# Nanobody variants against D-alanyl carrier protein

The starting design, a 115-residue nanobody, sat against a mostly helical surface of D-alanyl carrier protein, held mainly through CDR3. All structures and binding effects described here were computed rather than measured.

Target sequence: MKEKVLEIFIEVTGNDEISEDLDLNLFDAGLLDSLAIIEVLLQLEEKLGIKLQPTDLEREDMSTVNKLTAFLENRK

Starting binder sequence: QLQLVESGGGLVQAGGSMRLSCAASRNIADLVVGWHRQAPGKQRELVAKILRGSTDYADSVKGRFTISRDNTKNTVYLQMNSLKVEDTAVYYCAAGAFGYDYDYWGQGTQVTVSS

Co-folded model of the target and the binder:
Amino acid sequence: MKEKVLEIFIEVTGNDEISEDLDLNLFDAGLLDSLAIIEVLLQLEEKLGIKLQPTDLEREDMSTVNKLTAFLENRK
Amino acid sequence: QLQLVESGGGLVQAGGSMRLSCAASRNIADLVVGWHRQAPGKQRELVAKILRGSTDYADSVKGRFTISRDNTKNTVYLQMNSLKVEDTAVYYCAAGAFGYDYDYWGQGTQVTVSS
């Protein structure tokens, strides 16, 4: 799970330095905006078969690689 | 990048109507779009927002203003009826994924309501 989440964030942001700190807050770093959020959700469906809309999570749930991984592993 | 451009503002008599348009440079069907306004000396306030078919309005404009969108044109509209002098403000279009955090803003269009 974590490896796939990391790959998606790197592809969407164009920034492979994310792999150096999986707790980096991607919003605070300026790496995620609203279009990037939508693209991450689309890639979760395409690559992992996980269908999510922004109303299914909070901004904080996807703020880092580790947080989005935990969210996806614990979702109902 | 997403660019938002407002149009349709101007001078209108109290009791009149005006329609604002917000044209987006790309598809915004999945984003929350909100109209905000800022009167001189006041804080910017949300007037109306739309996510897909769901709409929400500030109490001060409820029943007078209608927000709508045309996804084939990447455009969101604000129909303003029964305008009052206190509606005078710069009106801004904004968009974001979560509806409480707007990442993209237009430059604004002036609406002036004269008595």
């Amino acid at each position: 799970m974590k490896e796939k989440v990391l790959e998606i964030f790197i592809e969407v942001t164009g920034n492979d330095e994310i792999s150096e700190d999986l707790d980096l807050n991607l919003f605070d770093a300026g790496l995620l905006d609203s279009l990037a959020i939508i693209e991450v959700l689309l890639q979760l469906e395409e690559k992992l078969g996980i269908k999510l809309q922004p109303t299914d999570l909070e901004r904080e749930d996807m703020s880092t690689v580790n947080k989005l991984t935990a969210f996806l592993e614990n979702r109902k | 990048q997403l660019q938002l451009v407002e149009s349709g503002g101007g001078l209108v008599q109290a009791g009149g109507s005006m329609r604002l348009s917000c044209a987006a440079s790309r598809n915004i069907a999945d984003l929350v779009v909100g109209w905000h306004r800022q009167a001189p000396g006041k804080q910017r306030e949300l007037v109306a927002k739309i996510l897909r078919g769901s709409t929400d309005y500030a109490d001060s404009v409820k029943g007078r203003f209608t927000i709508s969108r045309d996804n084939t044109k990447n455009t969101v509209y604000l129909q303003m009826n029964s305008l009052k002098v206190e509606d005078t403000a710069v009106y801004y279009c904004a968009a974001g994924a979560f509806g409480y955090d707007y990442d993209y803003w237009g430059q604004g269009t002036q609406v002036t309501v004269s008595s």

Numbering is sequential along each chain and follows no antibody scheme. Binder A97, D103 and Y104 made hydrogen bonds along target D33, S34 and L35, while binder F98 lay against target I37, P54, E58 and R59. Binder Y100 hydrogen-bonded to target E58 and the R59 backbone, and binder D101 formed a salt bridge with that arginine. From CDR1, R26 and D30 rested on target L35 and I38, respectively.

## D101Y

Replacing binder D101 with tyrosine was predicted to improve binding, and the variant became the running best. The salt bridge to target R59 disappeared, but the tyrosine still packed against the arginine, and neighbouring binder Y100 now did too. Aromatic packing around R59 may have been worth more than the charge pair.

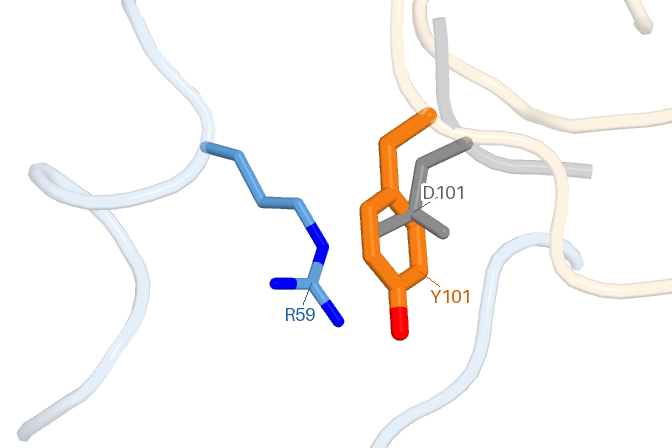
D101Y beside target R59, with the old side chain in gray, the new one in orange and the target in blue. Throughout, dashed lines are the polar contacts of just the one model drawn; the text follows the consensus of the predictions, so the two can differ.

## L51R

L51R, in CDR2, ranked higher than the running best and was carried forward. The leucine had made no consistent contact, whereas the arginine reached target T55. Its greater length probably let CDR2 extend the interface.

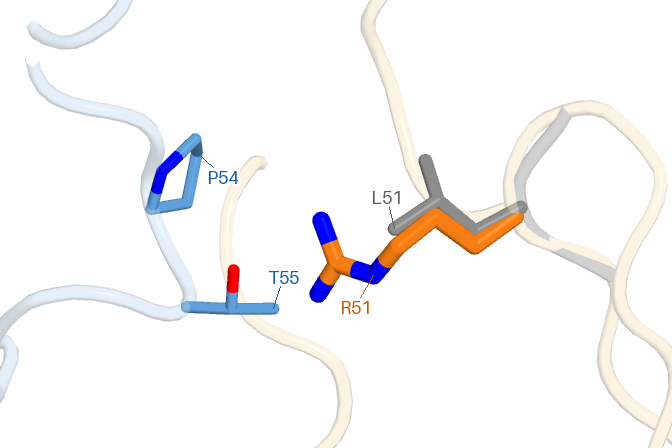
L51R with target P54 and T55.

## Y100G

With Y100G, the nanobody was predicted to bind far more weakly, so the tyrosine stayed. Glycine lost the hydrogen bonds to target E58 and the R59 backbone, along with the packing on R59, although binder F98 gained contact with target M62. Besides removing contacts, glycine may have loosened CDR3.

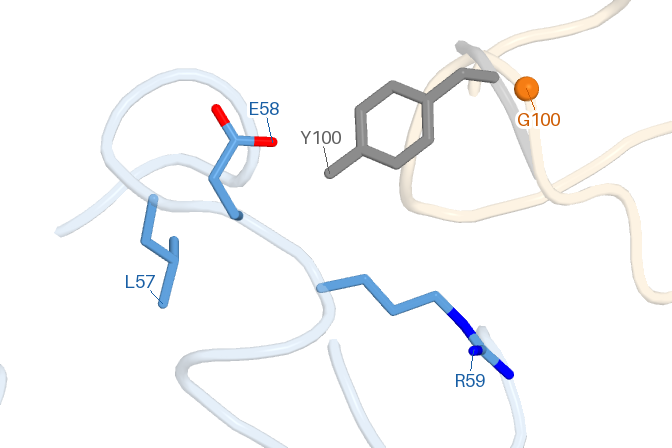
Y100G with target L57, E58 and R59.

## R52G

The CDR2 change R52G was predicted to be harmless but no help, and it was not kept. Binder R52 had only grazed target Q53, and glycine made no lasting contact, suggesting there had been little to lose.

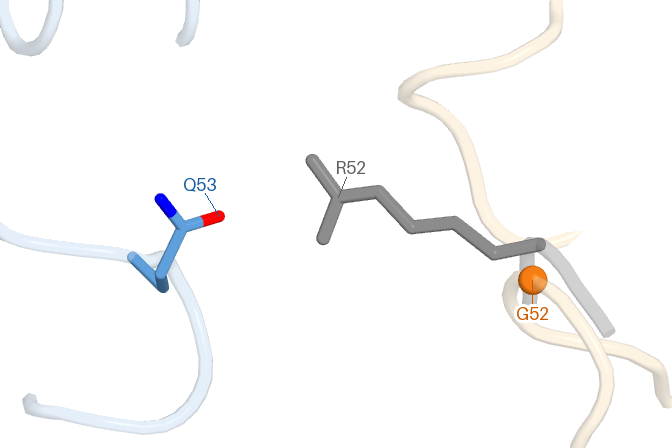
R52G beside target Q53.

## Y100R

Arginine in place of binder Y100 ranked far lower and was dropped. The tyrosine had engaged target E58 and R59, but the variant could not be placed reliably, so contacts could not explain the result. Having an acidic target residue nearby was evidently not enough to make arginine suitable.

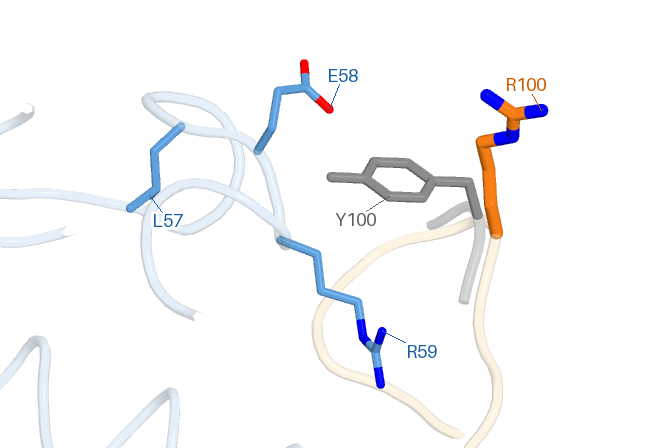
Y100R with target L57, E58 and R59.

## D103I

D103I was predicted to impair binding severely, leaving the running best unchanged. Binder D103 had touched target D33 and S34 and hydrogen-bonded to the serine. An isoleucine side chain cannot make that bond, a plausible cause, although the variant's pose was too uncertain to confirm it.

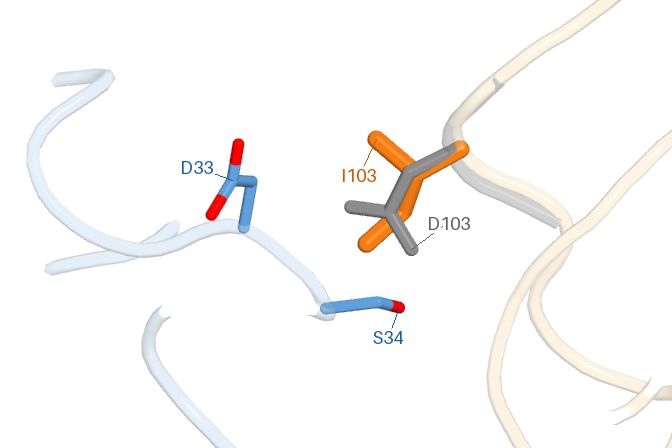
D103I laid onto the earlier design's pose, with target D33 and S34.

## R51L and R52G

Together, R51L and R52G ranked far lower, and both arginines were retained. Binder R51 had rested on target T55 and R52 had brushed target Q53; the variant gave no dependable pose. Since R52G alone had been neutral, suspicion fell on the reversal at position 51, though losing both arginines may have carried its own cost.

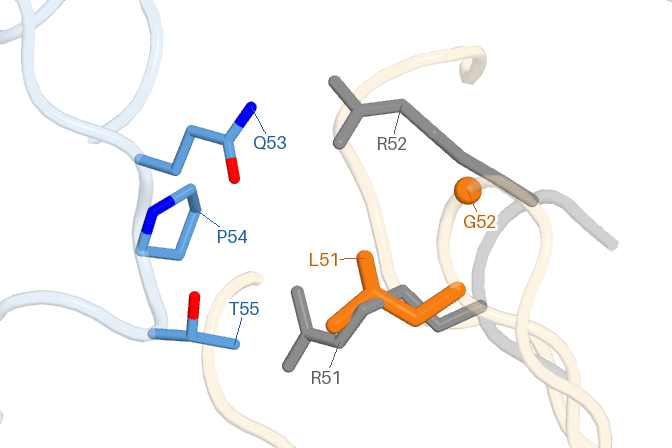
R51L and R52G with target Q53, P54 and T55.

## D30A

D30A, in CDR1, ranked about level with the running best and was not adopted. Alanine packed against target I38 as aspartate had, suggesting that this contact did not need the carboxylate. Binder R26 lost its contact with target L35 at no apparent net cost.

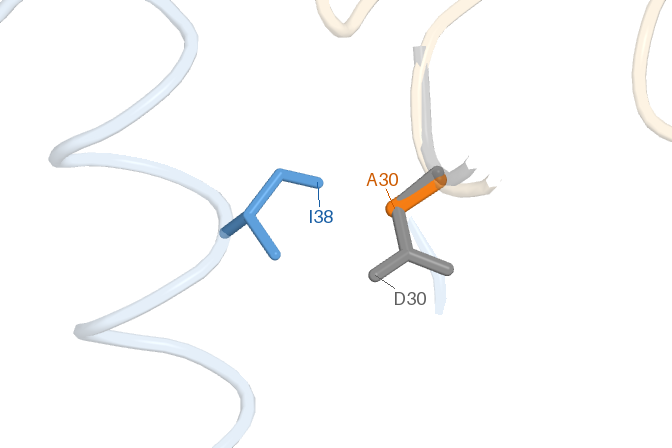
D30A beside target I38.

## Y101R

Changing binder Y101 to arginine was predicted to be very harmful, and the variant was set aside. The new side chain still lay against target R59, but brought two positive charges close together. Repulsion was a likely cause, and binder D103 also lost its packing against target D33.

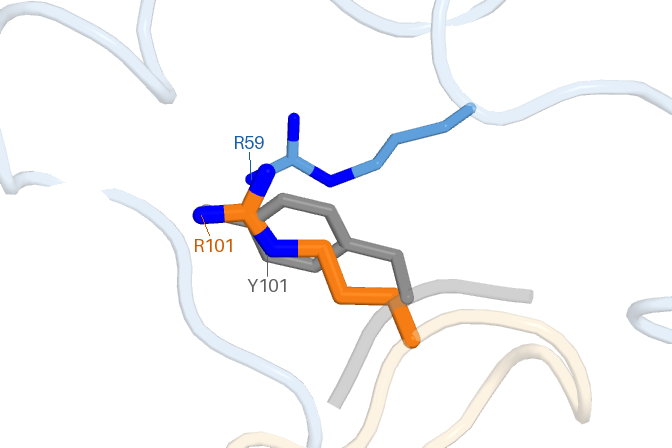
Y101R beside target R59.

## Y101T

Y101T was predicted to bind much more weakly than the running best, which kept its tyrosine. Threonine scarcely reached target R59. Taken with the aspartate and arginine results, this suggested that the position favored a broad, uncharged side chain able to cover the target's arginine.

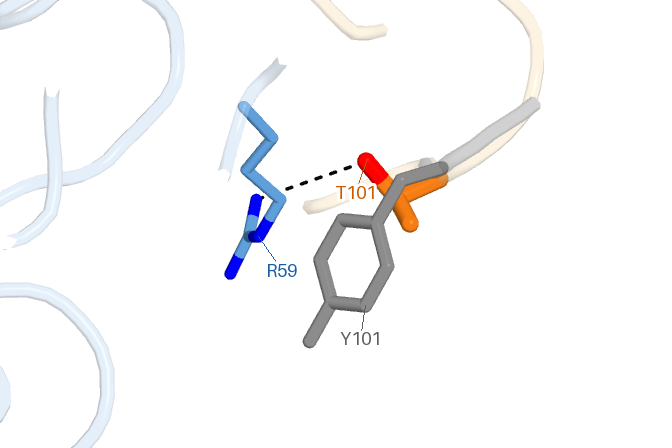
Y101T beside target R59.

## I28T and G99D

The variant combining I28T in CDR1 with G99D in CDR3 was predicted to bind more tightly and became the running best. Neither position made steady contact with the target before or after. Elsewhere, binder L31 gained packing on target I38 and binder F98 on target M62, while binder Y100 lost its hydrogen bonds to target E58 and the R59 backbone.

The effect was presumably indirect, through loop shape, and could not be assigned to either change alone. It also suggested that those hydrogen bonds were dispensable, at least in this setting.

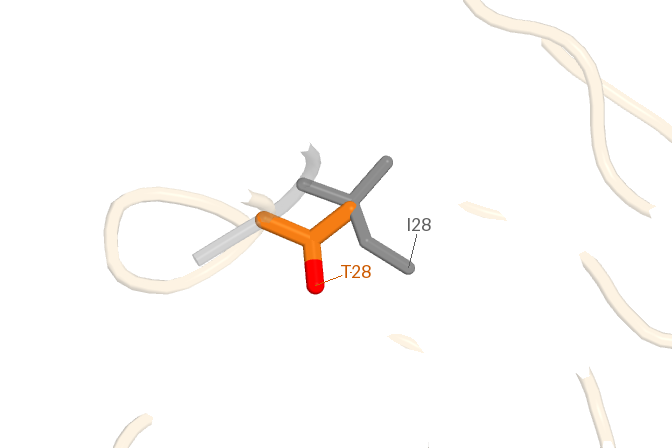
I28T, with no target residue close enough to be drawn.

## Y101F and Y104L

Pairing Y101F with Y104L ranked far lower, and neither change was kept. Phenylalanine preserved the packing on target R59. Binder Y104 had covered target D33, S34 and L35 and hydrogen-bonded to D33 and the L35 backbone, whereas leucine only skimmed S34 and L35. Binder R26 also lost target L35, and binder A97 lost target I38. The contacts pointed toward Y104L, but neither change was tested alone.

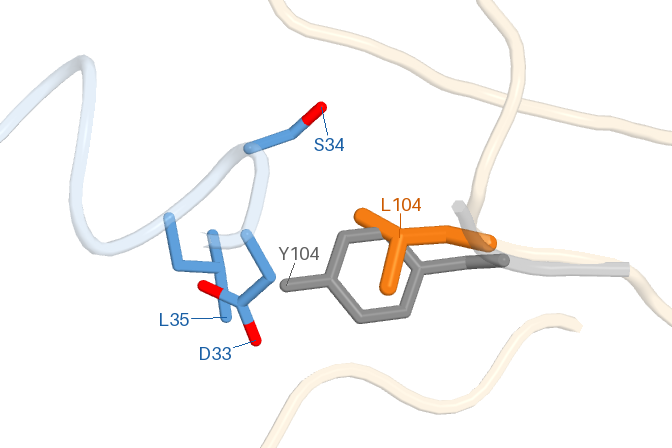
Y104L with target D33, S34 and L35.

## Y104Q

Y104Q was predicted to impair binding greatly and was discarded. Glutamine made only a glancing contact with target D33, reproducing neither the tyrosine's packing nor its hydrogen bonds. Binder A97 lost contact with target I38, and a new hydrogen bond from binder Y101 to target R59 did not compensate. Polarity alone seemed insufficient here.

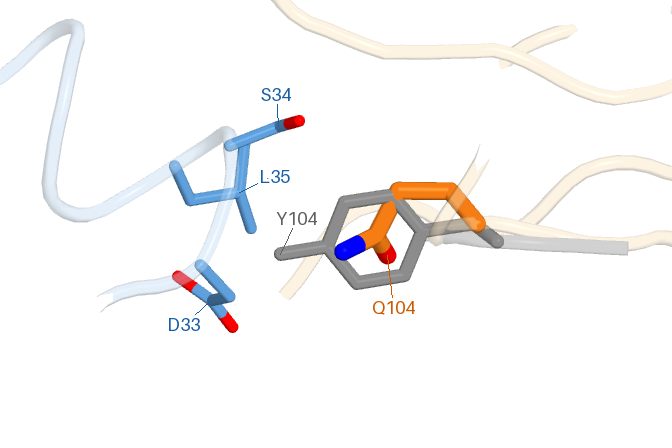
Y104Q with target D33, S34 and L35.

## A97V and F98W

With A97V and F98W, the design ranked far lower, so the running best stood. Valine kept the alanine's contacts and added target P54. Tryptophan still packed on target I37, E58, R59 and M62, but traded packing on P54 and L57 for hydrogen bonds to their backbones. Binder Y100 regained its contacts with target E58 and R59, while binder R51 lost target T55.

These contacts did not readily explain so large a drop. The extra bulk may have strained the fit, with either change responsible.

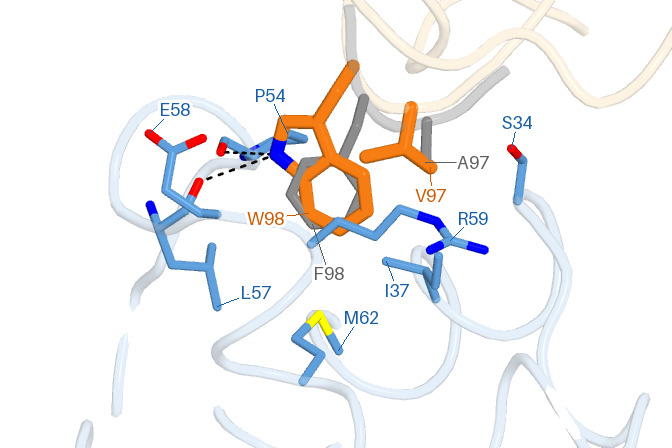
A97V and F98W with target S34, I37, P54, L57, E58, R59 and M62.

## Y104D

Aspartate at binder position 104 was predicted to be strongly harmful and was not carried forward. It replaced the tyrosine's contacts with a hydrogen bond to target S34 and put a negative charge near target D33. Binder A97 and D103 both lost their hydrogen bonds to S34. Repulsion and this disruption probably outweighed new packing by binder L2 on target L35 and binder L31 on target S34.

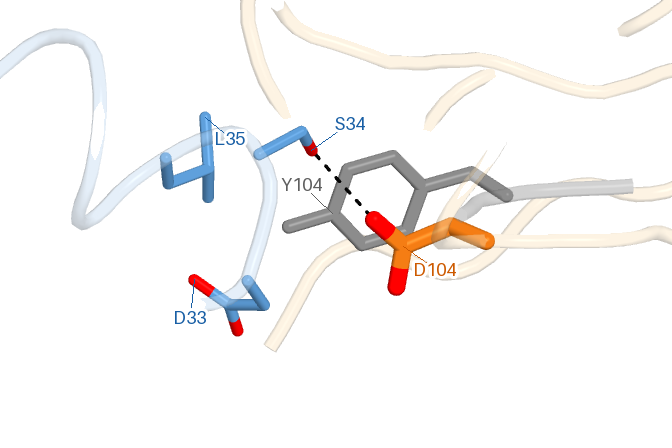
Y104D with target D33, S34 and L35.

## Y104R

The Y104R variant was predicted to bind far more weakly, and the tyrosine remained. Arginine packed against target D33 and formed a salt bridge with it, but gave up target S34 and L35. Binder Y101 gained a hydrogen bond to target R59, and binder A97 lost target I38. Even a complementary charge apparently could not replace the tyrosine's combination of ring packing and hydrogen bonding.

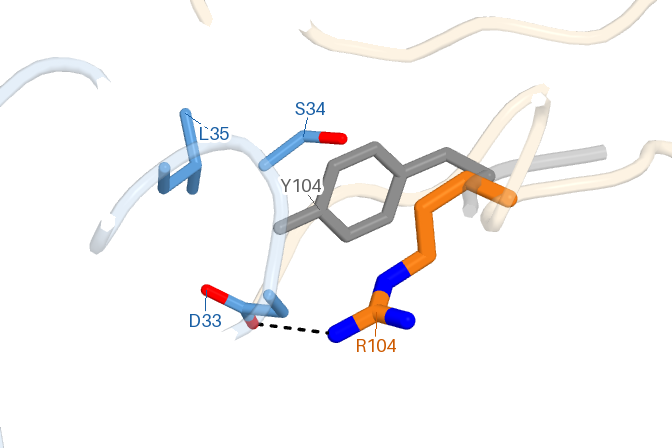
Y104R with target D33, S34 and L35.

## D101Y, L51R, I28T and G99D together

The overall best design carried these four changes and ranked far higher than the start. Its interface was predicted with moderate confidence.

Final binder sequence: QLQLVESGGGLVQAGGSMRLSCAASRNTADLVVGWHRQAPGKQRELVAKIRRGSTDYADSVKGRFTISRDNTKNTVYLQMNSLKVEDTAVYYCAAGAFDYYYDYWGQGTQVTVSS

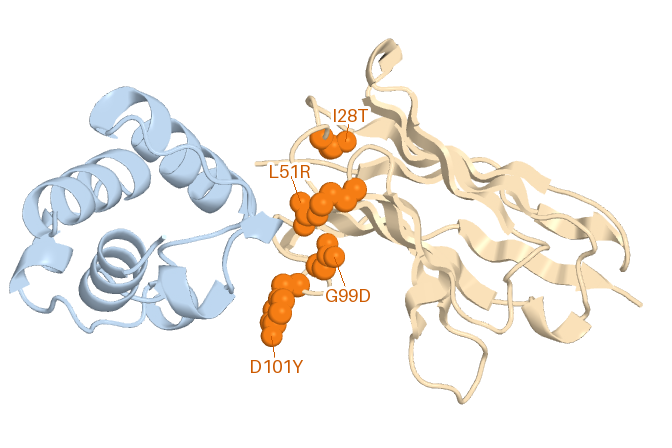
The whole final complex, with the target in pale blue, the binder in pale orange and side chains that differ from the start as orange spheres.

## What this target wants from a binder

The predictions favored an interface carried by CDR3. Against target D33, S34 and L35, they favored tyrosine at binder position 104 for both packing and hydrogen bonds, with binder D103 and the A97 backbone bonding to S34. Binder F98 covered the surface formed by target I37, P54, L57, E58, R59 and M62. Beside target R59, tyrosine was the preferred residue at binder position 101. Tyrosine also outranked glycine and arginine at position 100, though it held no steady contact in the final model.

Support came from a long arginine at binder position 51 reaching target T55 and, apparently indirectly, from binder T28 and D99 tested as a pair. Binder positions 30 and 52 each tolerated a smaller residue.

The predictions disfavored like charges beside target R59 or D33, a hydrophobic replacement for binder D103, enlarging binder A97 and F98 together, and every variant that replaced binder Y104. An added salt bridge or hydrogen bond was no guarantee of tighter predicted binding when existing packing was given up.